# Minibinder design against a cyclic nucleotide-binding domain

The target is a cyclic nucleotide-binding domain-containing protein from Actinomycetota. Its site combines a largely hydrophobic helical patch with more polar strands and loops.

Target sequence: MRVEEEAARRTLDDVVAARKLVAALRTQRPPVEHRHSRTLPRATGATQHELSRIGLFATLAGETLHKLAQNMRREEIPAGASVVNEGEDGDRFYVVLSGMLTVSQASRGPQGVLRPGDYFGEVALAMNMPRTASVRALTPATVASCDRKTFDELVRHLFADDA

Starting binder, 78 residues: SELKKFIKEIKESAKELGREKEFKDFLKELKSNPLLRKAFKRHLKYYKKFVKKNKNSKKGKRLGLFFTIAQFLNPARV

This is the structural model for those sequences.
Amino acid sequence: MRVEEEAARRTLDDVVAARKLVAALRTQRPPVEHRHSRTLPRATGATQHELSRIGLFATLAGETLHKLAQNMRREEIPAGASVVNEGEDGDRFYVVLSGMLTVSQASRGPQGVLRPGDYFGEVALAMNMPRTASVRALTPATVASCDRKTFDELVRHLFADDA
Amino acid sequence: SELKKFIKEIKESAKELGREKEFKDFLKELKSNPLLRKAFKRHLKYYKKFVKKNKNSKKGKRLGLFFTIAQFLNPARV
Repeated sequence: MRVEEEAARRTLDDVVAARKLVAALRTQRPPVEHRHSRTLPRATGATQHELSRIGLFATLAGETLHKLAQNMRREEIPAGASVVNEGEDGDRFYVVLSGMLTVSQASRGPQGVLRPGDYFGEVALAMNMPRTASVRALTPATVASCDRKTFDELVRHLFADDA
Repeated sequence: SELKKFIKEIKESAKELGREKEFKDFLKELKSNPLLRKAFKRHLKYYKKFVKKNKNSKKGKRLGLFFTIAQFLNPARV
């Protein structure tokens, strides 16, 4: 079995994808066409349906998933914008709803790409330490985030073995 | 040494999680990367505080090692 070879190939593919997306961002684009939404305003938050698609949350009961959705903040992140910066204090946990973001560390450079369904920011909250990497949007991205209280109450246990 | 003990704990946890290859690669990188060694030593201080805050419990150590592995062996999950 070539599991290790496949894993190495996947990591390289992520780096290549990140470099291609960064290169695409550097080409100047004409002004973006205005798009008008006809749906009801969505000022904040995530939907239970959106969160149900996130693998980390697969074992959450619907009641808990609903409560988590009510306590999340939705953010649209422009391409190239930073969401978290290594070394800063952090108090929010994030999930990716759409778009792509890159993860990098000062000691190691680019480390990978975050895609819809991925999460980030958990280490700083869980270990009560500064951000351990920087996360920057490669494409326009939508993220949902929650504060430390919500993370501790509804999310933290998903990272431990069953207690 | 504290560092050697910590590395051994990470190895054991990585084996349980099926991350032995990533651990081996991490060790090689740690040997050649002074900035990573500095970050790793700093992380050990936070790990010790985390374990102490969790009363040195077995569950606390396991969780601290899980996040250590996330940071250094699978950094896409920061």

All structures and effects on binding come from a computer model, not from measurement. Each step changes the template, the best design so far, and is compared with it. Residues are the binder's unless marked as the target's.

Step 1. F66M with F67Q, both in helix 4, is predicted to be strongly deleterious. Both rings contact target F159 in the template, and F67 also reaches target E122, V123, A126 and M127. The variant cannot be placed reliably, plausibly because it covers this hydrophobic patch poorly.

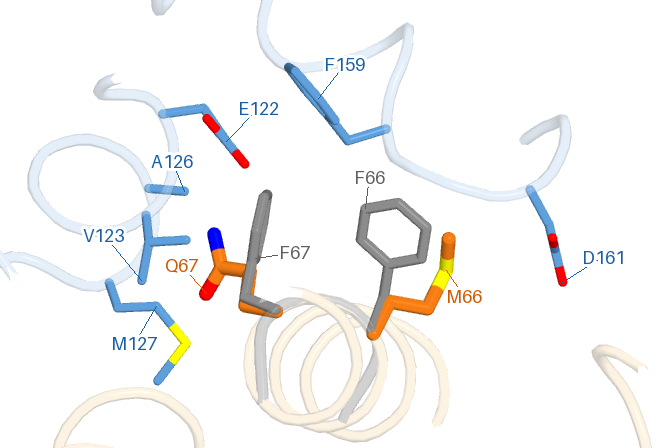
F66M and F67Q overlaid on the template's pose near target A126, M127 and F159, with old side chains gray, new ones orange and target residues blue. Here and below, any dashes link polar atoms that lie close in one sampled model; a bond that most other predictions lack is treated as absent in the text.

Step 2. R62S and Q71E, also in helix 4, make binding much less likely, by the model. R62 has no stable partner, while Q71 lies against target T132 and hydrogen-bonds through its backbone to target Q105. No dependable complex emerges, perhaps because the added negative charge suits a site containing target E122 poorly.

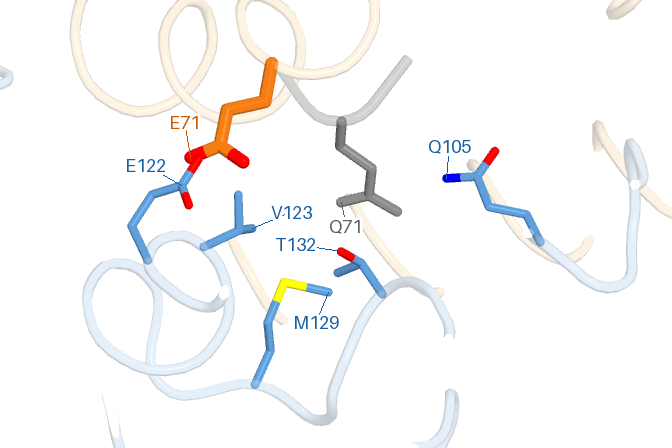
Q71E overlaid on the template's pose near target Q105, E122 and T132.

Step 3. K21T in helix 2 and K59M in helix 4 are predicted to be deleterious. Neither position holds a contact with the target before or after, so the interface does not explain the result.

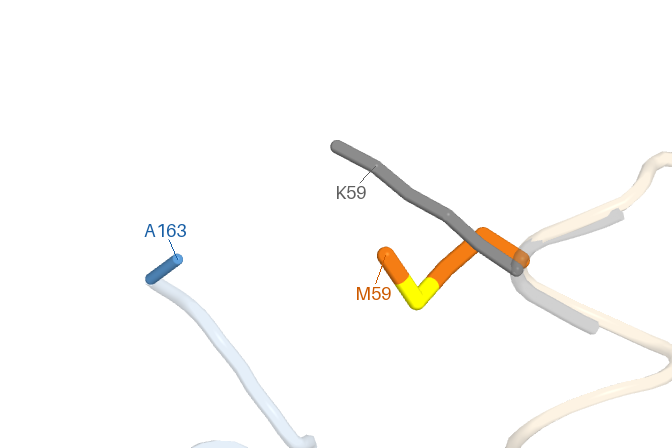
K59M, shown with target A163.

Step 4. With P75G and V78A in the C-terminal tail, the design is far less likely to bind, by the model. P75 rests on target Q111 in the template, and V78 only grazes the surface. The variant's placement is uncertain, and greater tail flexibility is one possible cause.

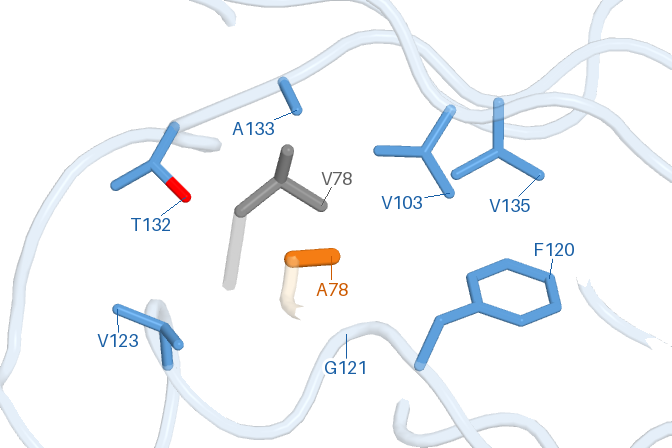
V78A among target V103, F120, G121 and A133.

Step 5. F66K with V78A is predicted to be beneficial. In helix 4, K66 replaces ring packing against target F159 with a hydrogen bond to that residue's backbone. At the tail's tip, A78 settles against target A133, where a small side chain may fit more easily. Either change could be responsible, and both enter the template.

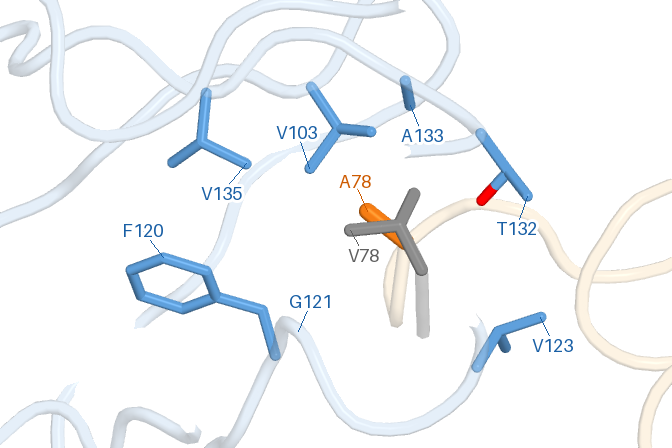
V78A with target V103, G121, V123 and A133.

Step 6. The helix 4 pair G64Q and F67L is predicted to be strongly deleterious. Where G64 only brushes target M127, Q64 lies against it and bonds to the backbone of target A126. However, L67 loses the ring's contacts with target E122 and F159, the binder shifts, and F50 leaves target M127. Leucine may be too small to span the patch.

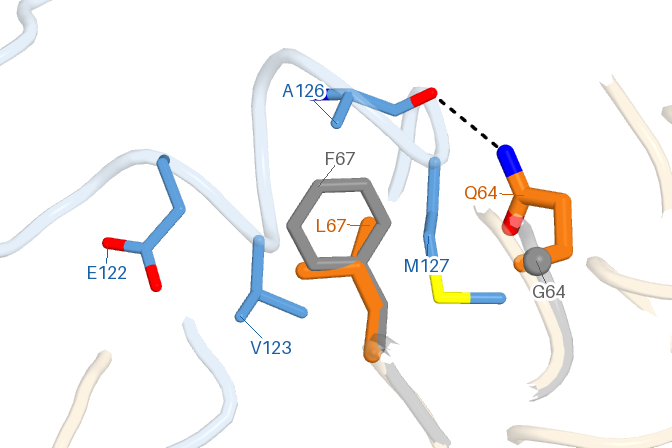
G64Q and F67L near target E122, A126 and M127, with the template overlaid on the new pose.

Step 7. L35K and A39D in helix 3 make the design more likely to bind, by the model. K35 keeps leucine's contact with target S107, and D39 adds a hydrogen bond to that serine where alanine had no partner. Polar side chains seem to suit this loop, even though D39 sits near the like-charged target E86. Both changes are carried forward.

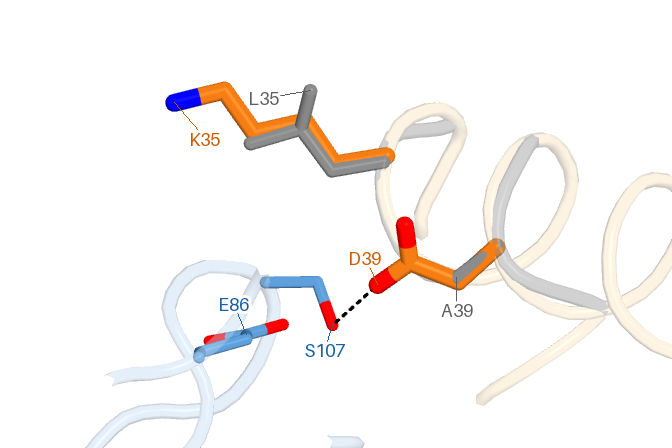
L35K and A39D near target E86 and S107, with the template overlaid on the new pose.

Step 8. Q71A in helix 4 and P75G in the tail are predicted to be beneficial. A71 retains the backbone bond to target Q105 and the contact with target T132. G75 only skims target Q111, but A76 now meets target Q105 and Q111, and F26 reaches target R108. Both changes join the template. Since P75G is also part of the deleterious pair in step 4, its effect seems to depend on context.

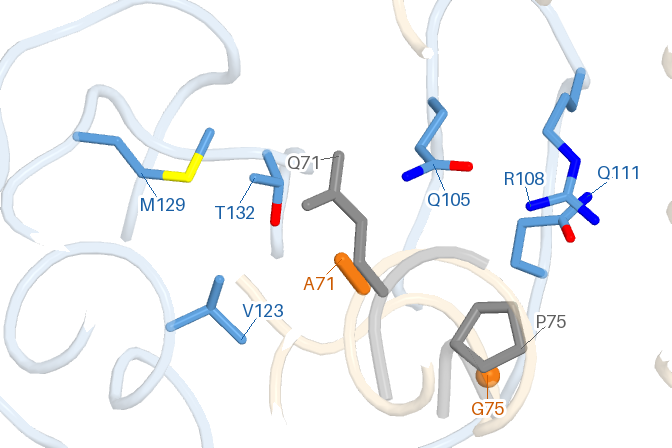
Q71A and P75G with target Q105, R108, Q111 and T132.

Step 9. K53P in helix 3 with R62E in helix 4 leaves binding far less likely, by the model. R62 by now forms a salt bridge with target D162, which glutamate cannot replace. The bonds from K66 to target F159 and from A78 to target V123 also disappear. Position 53 is off the interface, but proline may distort its helix.

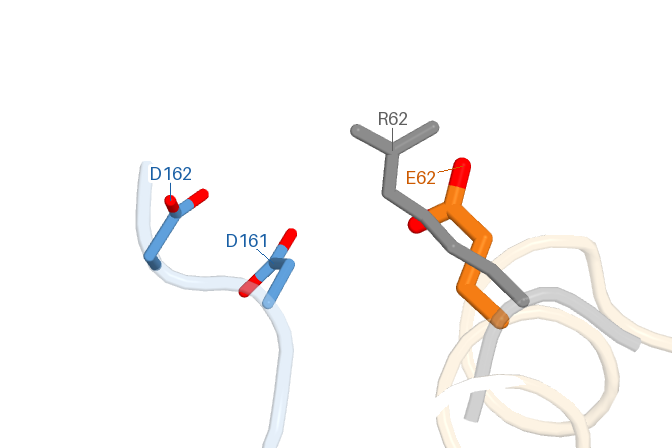
R62E with target D161 and D162.

Step 10. E29K in helix 2 and H43L in helix 3 are predicted to be deleterious. L43 keeps histidine's contact with target M129, but K29 loses the salt bridge to target R108, and A78 loses its bond to target V123. The charge reversal is a plausible cause, though it is not tested alone.

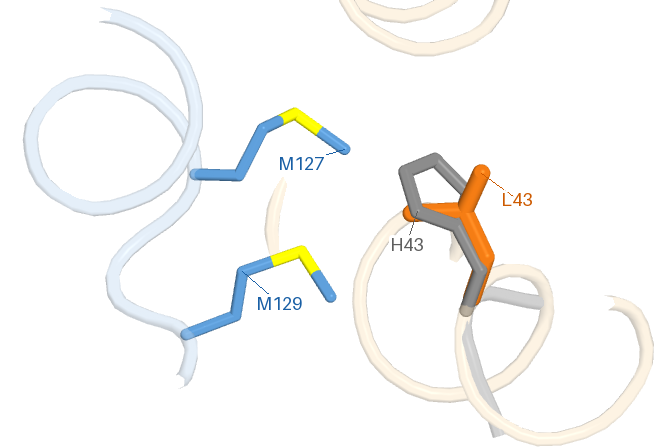
H43L near target M127 and M129, with the template overlaid on the new pose.

Step 11. By the model, Y46Q and K53Q in helix 3 make binding less likely. Y46 covers target M129 and P130, whereas Q46 reaches only the methionine, suggesting that a ring fits this nonpolar surface better. Position 53 still has no partner. L63 also parts from target F159, and A78 loses its bond to target V123.

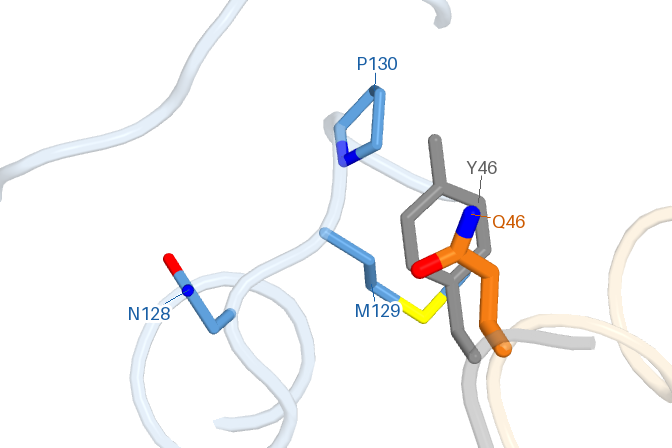
Y46Q with target N128, M129 and P130.

Step 12. F67M with F72D, in helix 4, is predicted to be strongly deleterious. The template has F67 on the hydrophobic patch and the backbone of F72 bonded to target R108. The variant finds no reliable position, perhaps because losing both rings removes much of the helix's nonpolar surface.

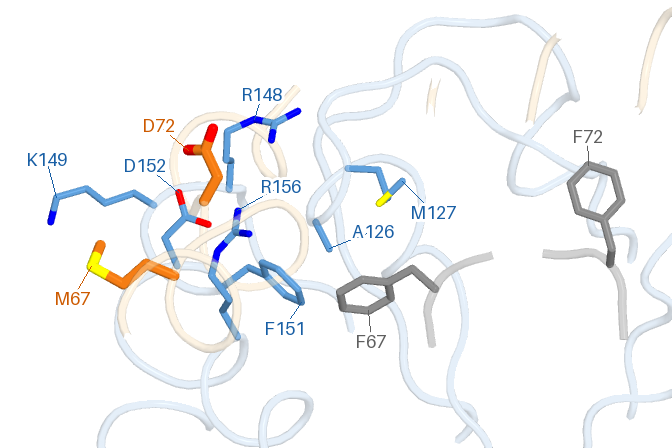
F67M and F72D overlaid on the template's pose, with target A126, M127, F151 and R156.

Step 13. N33Q, in the loop before helix 3, and L36Q, within that helix, make binding much less likely, by the model. Q33 loses asparagine's bond to the backbone of target S107, and Q36 gives up leucine's packing against target R108. E29 packing and the A71 backbone bond are lost too, suggesting that the fit around this target loop supports other contacts.

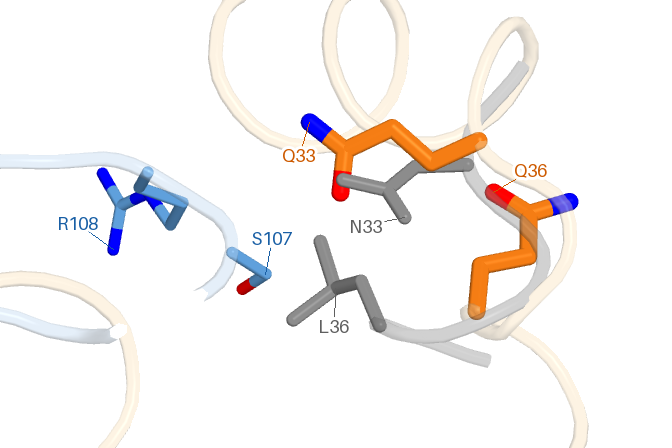
N33Q and L36Q near target S107 and R108, with the template overlaid on the new pose.

Step 14. E29F in helix 2 with Y46F in helix 3 is predicted to be strongly deleterious. F46 still covers target M129 and P130, and F29 still touches target R108, but the salt bridge is gone, as is the bond from A78 to target V123. Like step 10, this points to an acid at position 29, although the tyrosine hydroxyl may matter too.

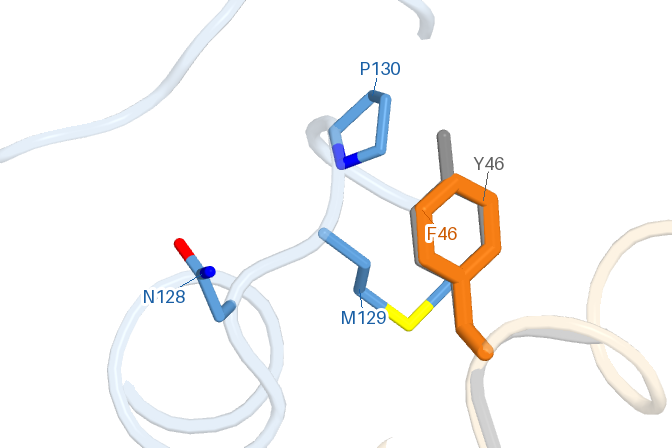
Y46F near target M129 and P130, with the template overlaid on the new pose.

Step 15. With A71R in helix 4 and A78V in the tail, the design is less likely to bind, by the model. R71 stays against target T132 but loses the bond to target Q105. V78 gains packing against target V84, F120 and V135 while giving up the backbone bond to target G121. F26 and H43 also disengage, so the extra bulk may unseat the binder.

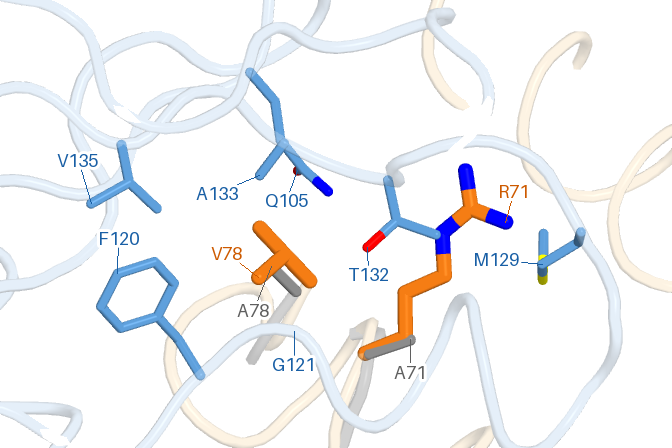
A71R and A78V near target Q105, G121, T132 and A133, with the template overlaid on the new pose.

Step 16. F26E in helix 2 and Y46L in helix 3 are predicted to be strongly deleterious. They remove the rings lying against target R108 and against target M129 and P130, respectively. The model cannot dock the variant with confidence, which suggests that aromatic packing matters in at least one of these places.

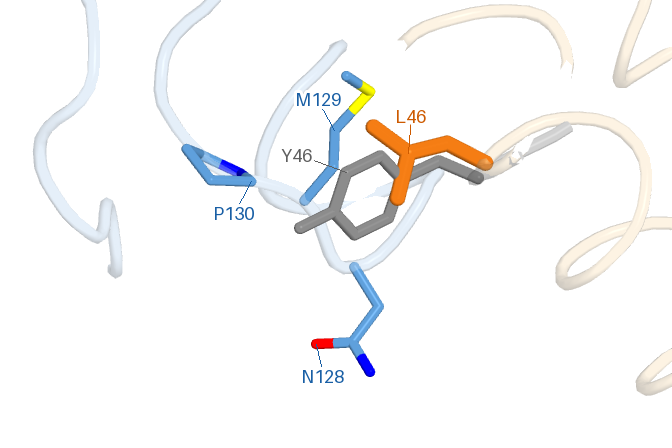
Y46L overlaid on the template's pose near target M129 and P130.

Step 17. A71Q and A78V, both returns to starting residues, make binding far less likely, by the model. Q71 keeps target T132 but loses the bond to target Q105, and V78 loses the backbone bonds to target G121, V123 and A124. Only position 71 differs from step 15, so alongside V78 glutamine fares worse than arginine.

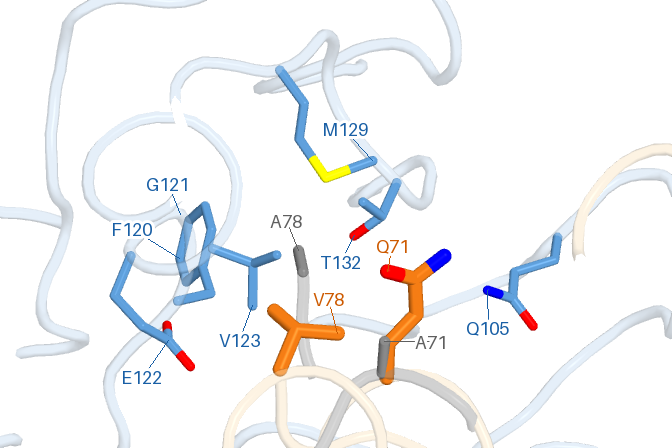
A71Q and A78V near target Q105, G121, V123 and T132, with the template overlaid on the new pose.

Step 18. D39I in helix 3 with F67A in helix 4 is predicted to be strongly deleterious. Isoleucine cannot make aspartate's hydrogen bond to target S107, and alanine lacks the ring that spans the hydrophobic patch. Either loss may explain why no reliable complex forms.

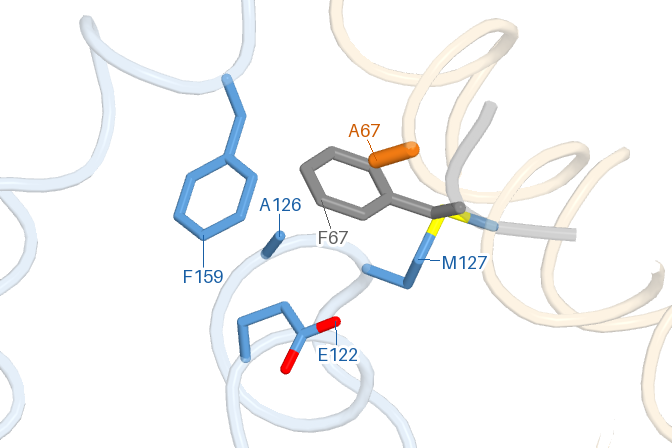
F67A overlaid on the template's pose near target E122, A126, M127 and F159.

The best design is the template from step 8, carrying L35K, A39D, F66K, Q71A, P75G and V78A. By the model, it is far more likely to bind than the start, and its interface is predicted with confidence.

Final sequence: SELKKFIKEIKESAKELGREKEFKDFLKELKSNPKLRKDFKRHLKYYKKFVKKNKNSKKGKRLGLKFTIAAFLNGARA

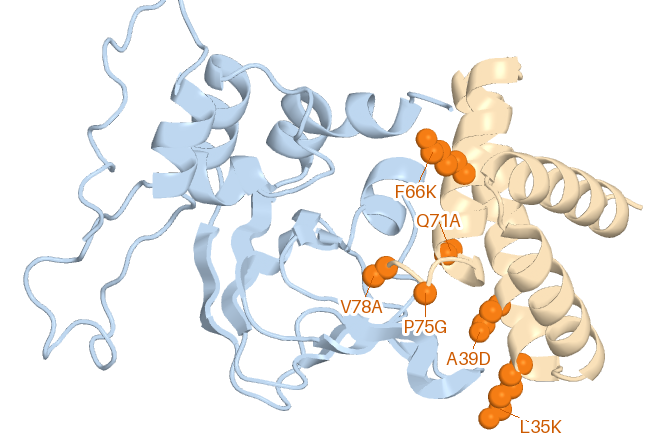
The final complex, with the target pale blue, the binder pale orange and side chains that differ from the start as orange spheres.

The predictions favor aromatic side chains on this target's nonpolar surfaces: F67 across target A126, M127 and F159, and Y46 on target M129 and P130. At the rim they favor basic residues, with R62 pairing with target D162 and K66 bonding to the backbone of target F159. Target R108 is best met by an acid at position 29 and hydrophobic packing from F26 and L36, and target S107 by short polar residues at 33 and 39. Small residues at 71, 75 and 78 appear to let the end of the binder lie close and bond through its backbone.

Because the changes come in pairs, these preferences are inferences. The predictions argue against replacing the ring at 67, removing either salt bridge, putting proline in helix 3, or enlarging 71 and 78 together.